# Fitting a helical minibinder to a lipocalin-like strand surface

How can a helix grip a row of β-strands? At this site on a lipocalin-like domain-containing protein from Dyadobacter, greasy side chains lie among polar and charged ones. An 84-residue minibinder must cover the former without stranding the latter away from water or a partner.

Target sequence: MRKLFVLCLIVLFTSCKDKDNSSTPEPDYAPEFAGTYSTTTVAGIETTVQDWVVTNTDKNILAIDYTKSIKITTSGTTLTAVQIRKLKDVKVTSADSFTINEVVDVEQTTQGALTQKLEGTAAKITNASGTPQINVTIKFTNSGGGAPTEEYLEFKKK

Starting binder: SLEEIEKEMVRMMIEFFLQYAMLELDVTEEDVEEFMKELDEVAAEEYGMSEEDRKEFMKKMRKEFDKMLKEFRAIQARKRRRSQ

Structure prediction before any mutation:
């Protein structure tokens, strides 16, 4: 005869979890952010295209593949450099917000190693055209020193 | 040809600004003078330009570089204001 192992396990798991957890389980909002987003800034000779590929990887956790393409054009000559930042621990804080607080190694096409801390807050909205959009402010701090820089970006869903 | 040398110098200028943009660095006056010296050395050593020809050529290159530098610094200043 098998003992009442299955019944005891069910009761023990249910009882322990219910008694040990006094708060209502938080919903998983991470799927709300998944998708591909882009923003483009033109300033004089410099065009910057920033692309995000956002995936939900765990409950209220996002991964973001962040590609920044910097293009300089003058006198009919154009060169492009690419930076890639892979964010892996982006914390969703609500149905329409998340925070960034990670140190990343920046992959670059033309330069040596760069390590940065990214700190930011993001809000998801529906823009005037009815398109989902993530508005984010990100502070970038180079590990080698120097003053932090900050960007406000409006990432429109593709 | 002189056109090909000019195109290469412009390419080197664009690479200079891309490097500073990617590293999020400011361009100092010392950086400018060092870079212009490097361009003059390339004109002399890799392209065999005489000192006389380089004087006028490098004046032209400096004017192009200064135009790009002004635009680059304006971009950096806008980023600084927004990061307040």
């Amino acid at each position: 005869m098998r003992k009442l192992f299955v019944l005891c396990l069910i009761v023990l798991f249910t009882s322990c979890k219910d008694k040990d957890n006094s708060s209502t389980p938080e919903p998983d909002y991470a799927p709300e952010f998944a998708g591909t987003y882009s923003t483009t800034t033109v300033a004089g000779i410099e065009t910057t295209v920033q692309d995000w590929v956002v995936t939900n990887t765990d409950k209220n956790i996002l991964a973001i593949d962040y590609t920044k393409s910097i293009k300089i054009t003058t006198s009919g000559t154009t060169l492009t450099a690419v930076q890639i930042r892979k964010l892996k621990d982006v914390k969703v804080t609500s149905a329409d917000s998340f925070t960034i607080n990670e140190v990343v190694d920046v992959e670059q096409t033309t330069q040596g190693a760069l390590t940065q801390k990214l700190e930011g807050t993001a809000a998801k909205i529906t823009n005037a055209s009815g398109t989902p959009q993530i508005n984010v402010t990100i502070k970038f701090t180079n590990s080698g020193g120097g003053a932090p820089t900050e960007e406000y970006l409006e990432f429109k869903k593709k | 040809s002189l056109e090909e040398i000019e195109k290469e110098m412009v390419r080197m200028m664009i690479e200079f600004f891309l490097q500073y943009a990617m590293l999020e660095l400011d361009v100092t006056e010392e950086d400018v003078e060092e870079f212009m010296k490097e361009l003059d050395e390339v004109a002399a050593e890799e392209y065999g330009m005489s000192e006389e020809d380089r004087k006028e050529f490098m004046k032209k290159m400096r004017k192009e570089f200064d135009k790009m530098l002004k635009e680059f610094r304006a971009i950096q200043a806008r980023k600084r204001r927004r990061s307040q």

All structures and binding changes here are computational predictions, not experimental observations.

## Helix 1 and the hydrophobic strands

Trial 1. Binder I14 rests on target I72, T74, T77 and L79, and binder L18 on target I70, I72, L79 and A81. After I14H and L18I, does the binder hold the target more or less avidly?

Prediction: Far less avidly, it seems. The variant cannot be placed reliably. A polar histidine may suit this greasy patch poorly, and isoleucine's branching near the backbone may spoil the fit.

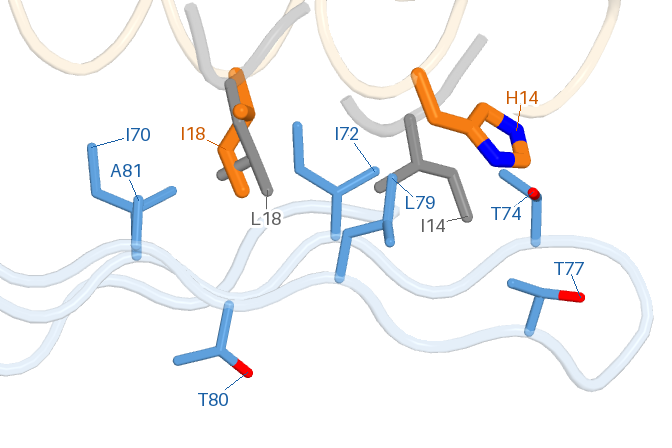
Binder I14H and L18I near target I70, I72 and L79, with old side chains gray, new ones orange and target residues blue. Only one of the repeated predictions is pictured each time, with dashes for its possible hydrogen bonds; the text follows the consensus of the predictions, so the two can differ.

Trial 2. Binder R11 and E15 both lean against target L79. Do R11M and E15L weaken binding?

Prediction: Yes, greatly. No dependable arrangement emerges. The original pair, a helical turn apart, may steady the helix through opposite charges, which hydrophobic replacements cannot do.

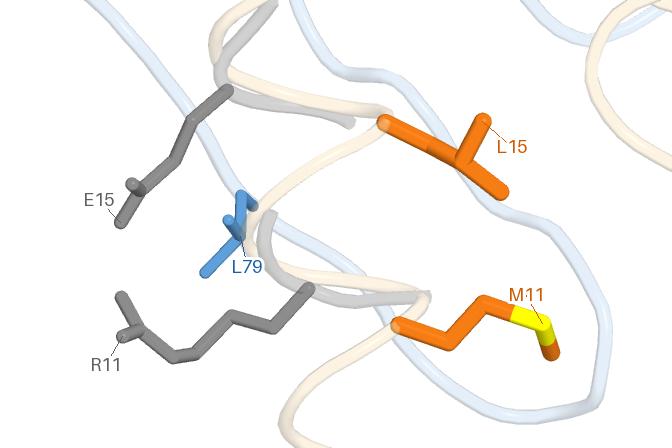
Binder R11M and E15L, overlaid on the earlier pose, beside target L79.

## The flanks and core of the interface

Trial 3. In helix 3, binder E71 hydrogen-bonds to the backbone of target I45, and binder K79 lies near the like-charged target K68. Do E71K and K79N do anything to binding at all?

Prediction: Yes, they weaken it sharply. The binder's position becomes uncertain. Any relief of repulsion may be outweighed by reversing the charge at 71 or putting asparagine in a helix.

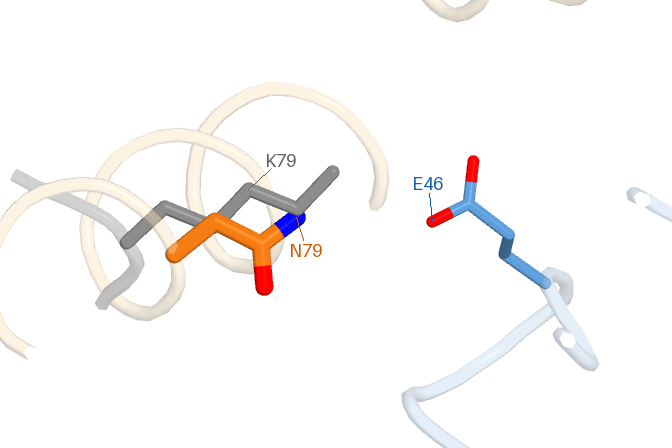
Binder K79N, overlaid on the earlier pose, near target E46.

Trial 4. Binder E24, in the loop after helix 1, hydrogen-bonds to target Q116 and T149, while the binder's terminal Q84 has no lasting partner. After E24H and Q84E, is binding more or less avid?

Prediction: Apparently neither; binding looks unchanged. Binder H24 hydrogen-bonds to target K68 and T149 and meets F140, and binder M22 reaches target Q108. Binder E84 stays free. One set of polar contacts probably substitutes for another.

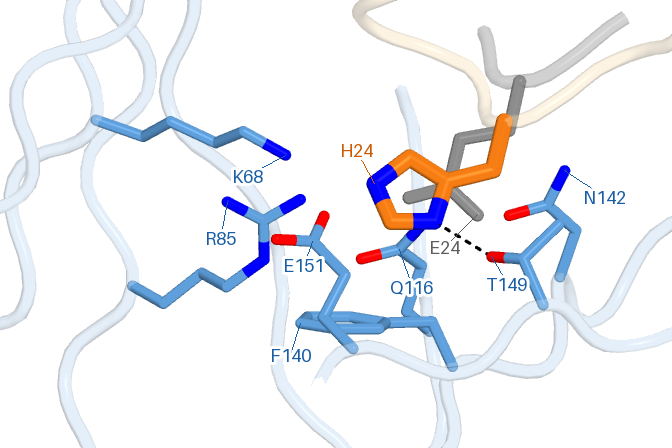
Binder E24H among target K68, Q116, F140 and T149.

Trial 5. Binder R11 touches target L79, part of the patch under binder L18. Do R11E and L18I weaken binding?

Prediction: Yes, severely. No trustworthy complex results, and the starting design remains the best design so far. Glutamate may repel binder E15, or isoleucine may fit badly. Both positions have now featured in repeated large losses, though never alone.

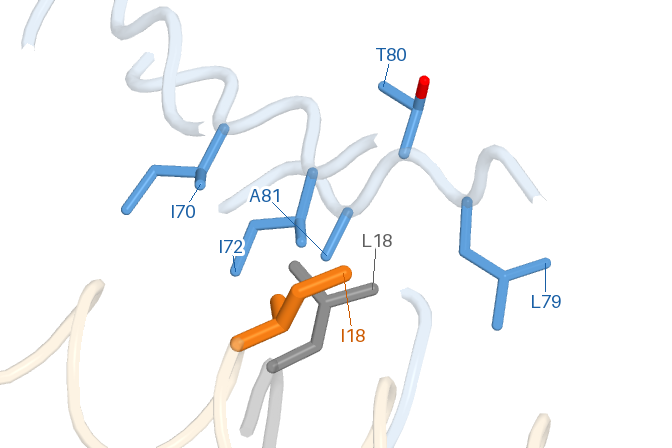
Binder L18I facing target I70, I72, L79 and A81.

Trial 6. Binder E24 bonds to target Q116 and T149, and binder S83, ending helix 3, touches target E150. Do E24P and S83N affect binding at all?

Prediction: Yes, they strengthen it, and both are carried forward. Binder P24 sits against target T149. Binder N83 hydrogen-bonds to the backbone of target E150 and contacts E151. The backbone of binder L23 gains a bond to target Q116, and binder M22 meets target Q108. Proline may stiffen the loop while asparagine secures the far end, but their contributions cannot be separated.

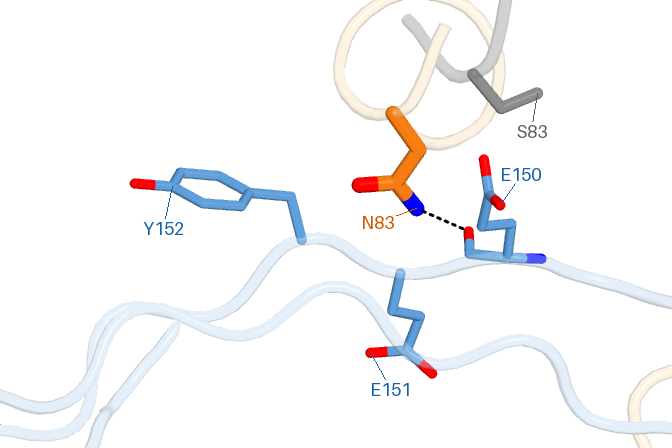
Binder S83N beside target E150, E151 and Y152.

Trial 7. In the best design so far, binder E71 lies against target I45, and binder K79 forms a salt bridge with target E46. After E71D and K79R, is binding more or less avid?

Prediction: Less avid, it seems. Binder R79 keeps the bridge and reaches target E151, but binder D71 only grazes target I45, and binder L18 loses target T80. Both charges are preserved, so reach and shape probably matter.

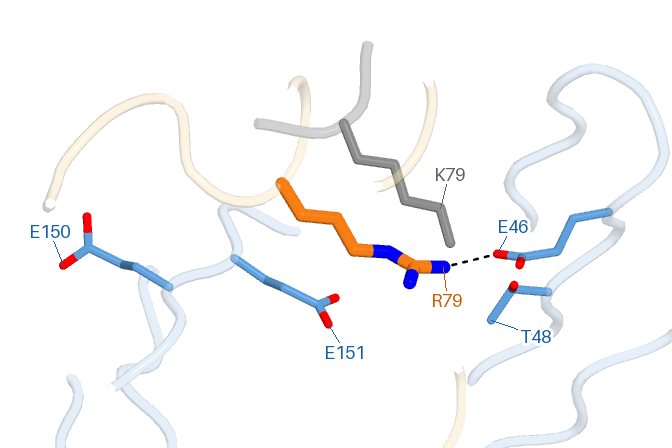
Binder K79R near target E46, T48, E150 and E151.

## The end of helix 1 and its surroundings

Trial 8. Binder M22 nestles among target I70, A81, Q83 and Q108, with a backbone hydrogen bond to Q83. Binder M61, in helix 3, makes no regular target contact. Do M22L and M61I weaken binding?

Prediction: Yes, they do. Binder L22 loses target Q108 and the hydrogen bond, while binder I61 stays off the interface. Flexible, unbranched methionine may fit better than leucine, although M61I could also disturb the binder's fold.

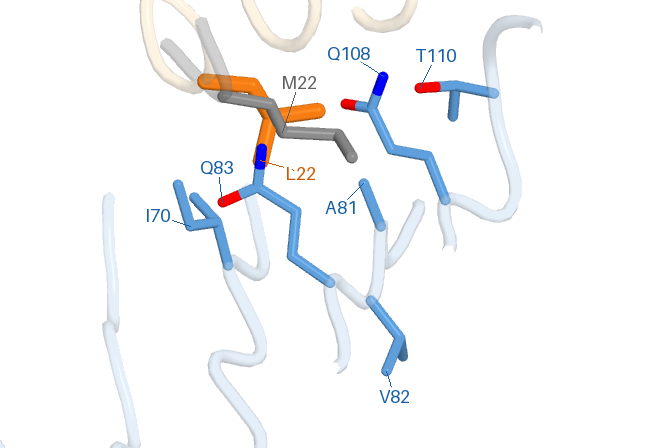
Binder M22L among target I70, A81, Q83 and Q108.

Trial 9. Binder F17 just brushes target I72, and binder A21 rests on target I70. Do F17K and A21T do anything to binding?

Prediction: Yes, they weaken it greatly. The variant finds no convincing placement. Lysine may bring an unwelcome charge to the hydrophobic patch, and threonine, bulkier and less suited to helices than alanine, may crowd it.

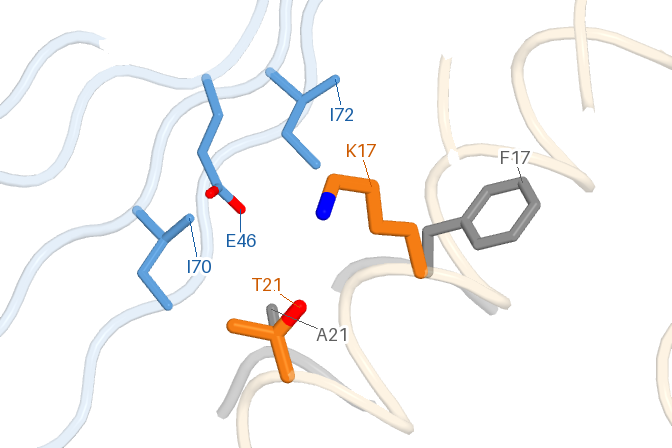
Binder F17K and A21T near target E46, I70 and I72.

Trial 10. Binder M22 covers target I70, A81, Q83 and Q108, while binder Q76, in helix 3, skims target E46. After M22N and Q76S, does the binder hold on more or less avidly?

Prediction: Less avidly, it appears. Binder N22 hydrogen-bonds to target K68, Q83 and T149, and binder S76 has no steady partner. The binder shifts: its V10 gains target T77 and its F72 gains target I45 and I72, while its I14, L18 and A21 lose contacts. The new polar bonds apparently do not repay the lost packing.

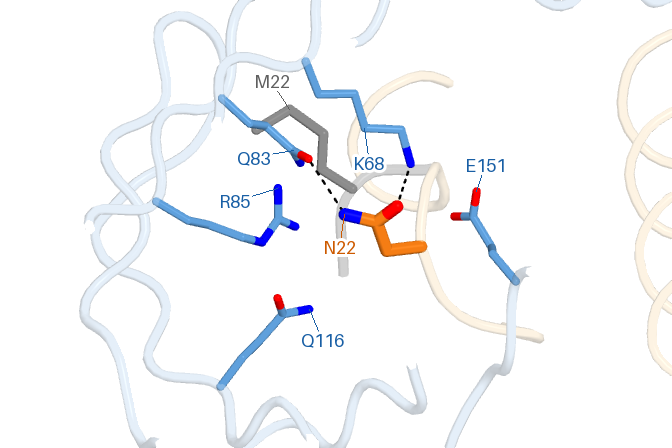
Binder M22N near target K68, Q83, R85 and Q116.

Trial 11. Binder E15 lies along target L79, and binder M22 spans target I70, A81, Q83 and Q108. Do E15L and M22L weaken binding?

Prediction: Yes, by a wide margin. Binder L15 adds target T110. Binder L22 gains backbone hydrogen bonds with target K68 and R85 but loses the Q83 bond and the Q108 contact, and binder L18 leaves target T80. These contacts do not explain so large a drop.

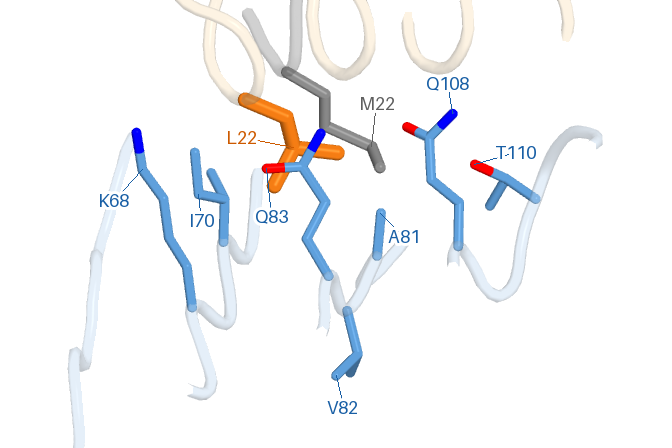
Binder M22L beside target K68, I70, A81 and Q83.

Trial 12. Binder L23 touches target L114 and makes backbone hydrogen bonds to target Q116 and N142. Binder R78, in helix 3, scarcely reaches target A43 and G44. Do L23M and R78E make any difference to binding?

Prediction: Yes, they strengthen it, and both are kept. Binder M23 retains leucine's contacts, and binder E78 only grazes target A43. Binder M22 trades target Q108 for V82, binder I75 gains target G44, and binder A21 leaves target I70. A subtle reseating may help, but the contacts offer no clear cause.

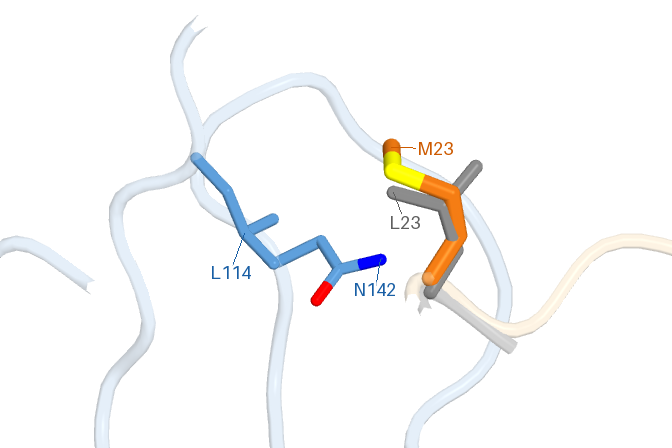
Binder L23M next to target L114 and N142.

## The rim and the outward faces

Trial 13. Binder V10 hovers at the edge of target T74, S75 and T77, and binder P24 rests on target T149. After V10F and P24N, is binding more or less avid?

Prediction: Less avid, it seems. Binder F10 finds no stable contact. Binder N24 keeps target T149 and hydrogen-bonds to E151, and binder M22 meets target K68. However, binder M23 loses its bond to target Q116, and binder M68 leaves target T74. The ring may be too bulky, or the loop too loose.

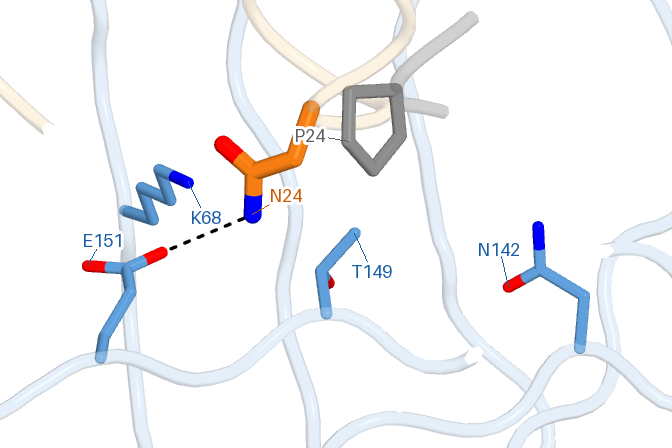
Binder P24N among target K68, N142, T149 and E151.

Trial 14. In helix 1, binder V10 only skims target T74, S75 and T77, as binder F17 does target I72. Do V10I and F17Y weaken binding?

Prediction: No, they strengthen it, and both join the best design so far. Binder I10 settles against target S75. Binder Y17 covers target I45, E46 and I72 and hydrogen-bonds to E46. These modest extensions probably fill gaps at the rim, outweighing the contacts lost by binder M68 with target T74 and by binder I75 with target G44.

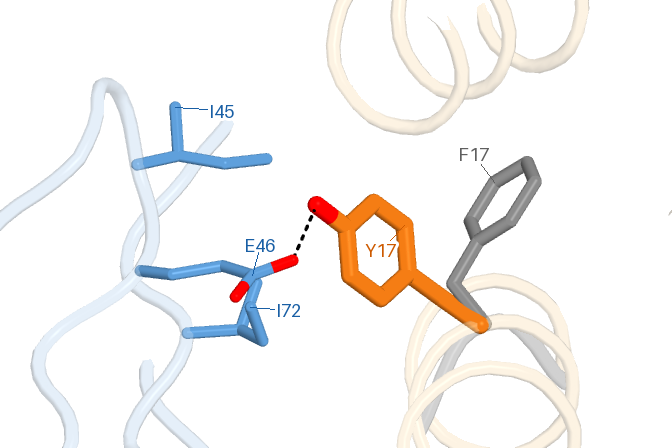
Binder F17Y facing target I45, E46 and I72.

Trial 15. Binder K37, in helix 2, and binder K70, in helix 3, have no persistent target partners. Do K37A and K70A do anything to binding at all?

Prediction: Not really, they are neutral, and neither is kept. The alanines do not engage the target either, which likely explains the indifference.

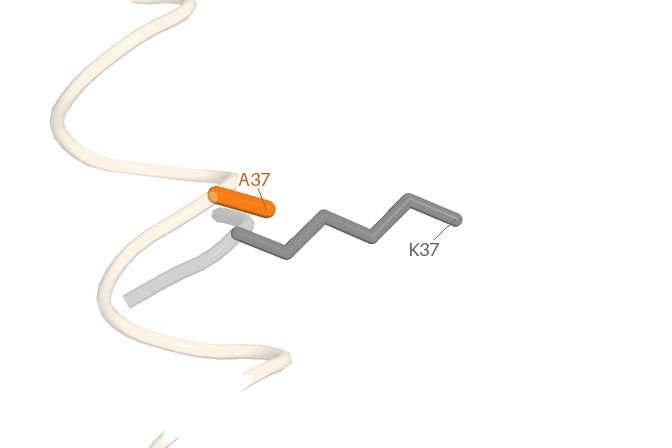
Binder K37A, with no target residue near enough to draw.

Trial 16. Binder E6, in helix 1, sits outside the interface, while binder I75 presses on target A43 and E46. After E6R and I75S, is binding more or less avid?

Prediction: Apparently neither, so the changes are not adopted. Binder R6 stays free, while binder S75 hydrogen-bonds to the backbone of target A43 and I45 and still touches E46. Elsewhere, binder M68, E71 and F72 gain contacts as binder Y17, L18 and E64 lose some. The gains and losses plausibly cancel.

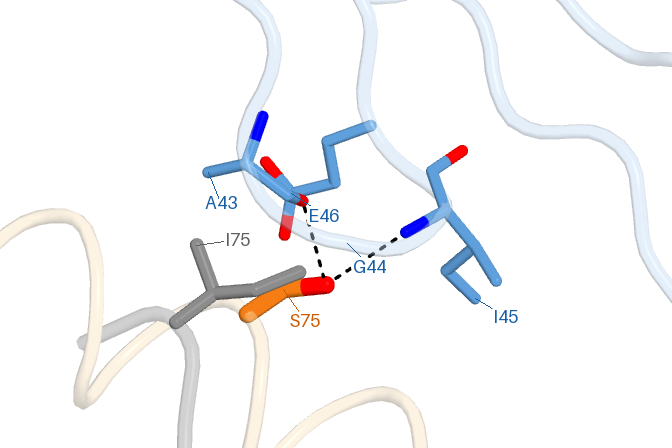
Binder I75S beside target A43, G44, I45 and E46.

## The whole interface

The best design overall carries V10I, F17Y, L23M, E24P, R78E and S83N. It is predicted to bind far better than the starting design, with a confidently modelled interface.

Final binder: SLEEIEKEMIRMMIEFYLQYAMMPLDVTEEDVEEFMKELDEVAAEEYGMSEEDRKEFMKKMRKEFDKMLKEFRAIQAEKRRRNQ

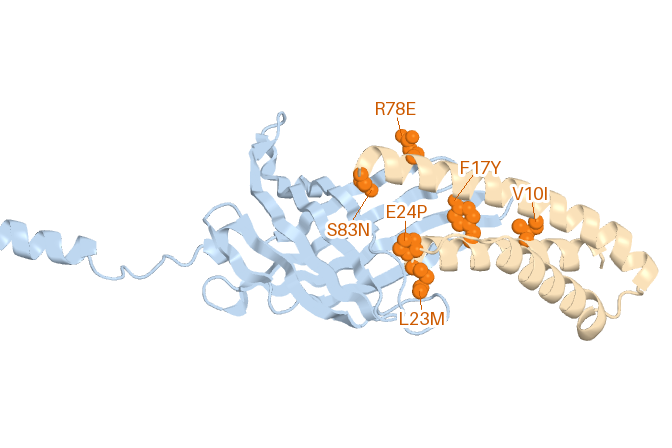
The final complex, with the target pale blue, the binder pale orange and side chains that differ from the start as orange spheres.

The predictions favor a hydrophobic stripe on helix 1, with binder I14, L18 and a flexible M22 covering target I70, I72, L79 and A81, bordered by the binder's charged R11 and E15. At the rim, they favor isoleucine at binder position 10 and a tyrosine at 17 that bonds to target E46. Binder M23 and a rigid P24 hold the helix end against target L114, N142 and T149. On helix 3, binder E71 reaches target I45, binder K79 pairs with target E46, and binder N83 bonds to the backbone of target E150. Binder position 75 appears to accept either greasy packing or a small hydrogen-bonding group.

Because every trial pairs two changes, advice on single positions is an inference. With that caution, the predictions disfavor polar or differently branched residues in the stripe, greasy replacements for its charged border, lysine at 17 with threonine at 21, a large ring at 10 with asparagine at 24, and a shorter or positive side chain at 71.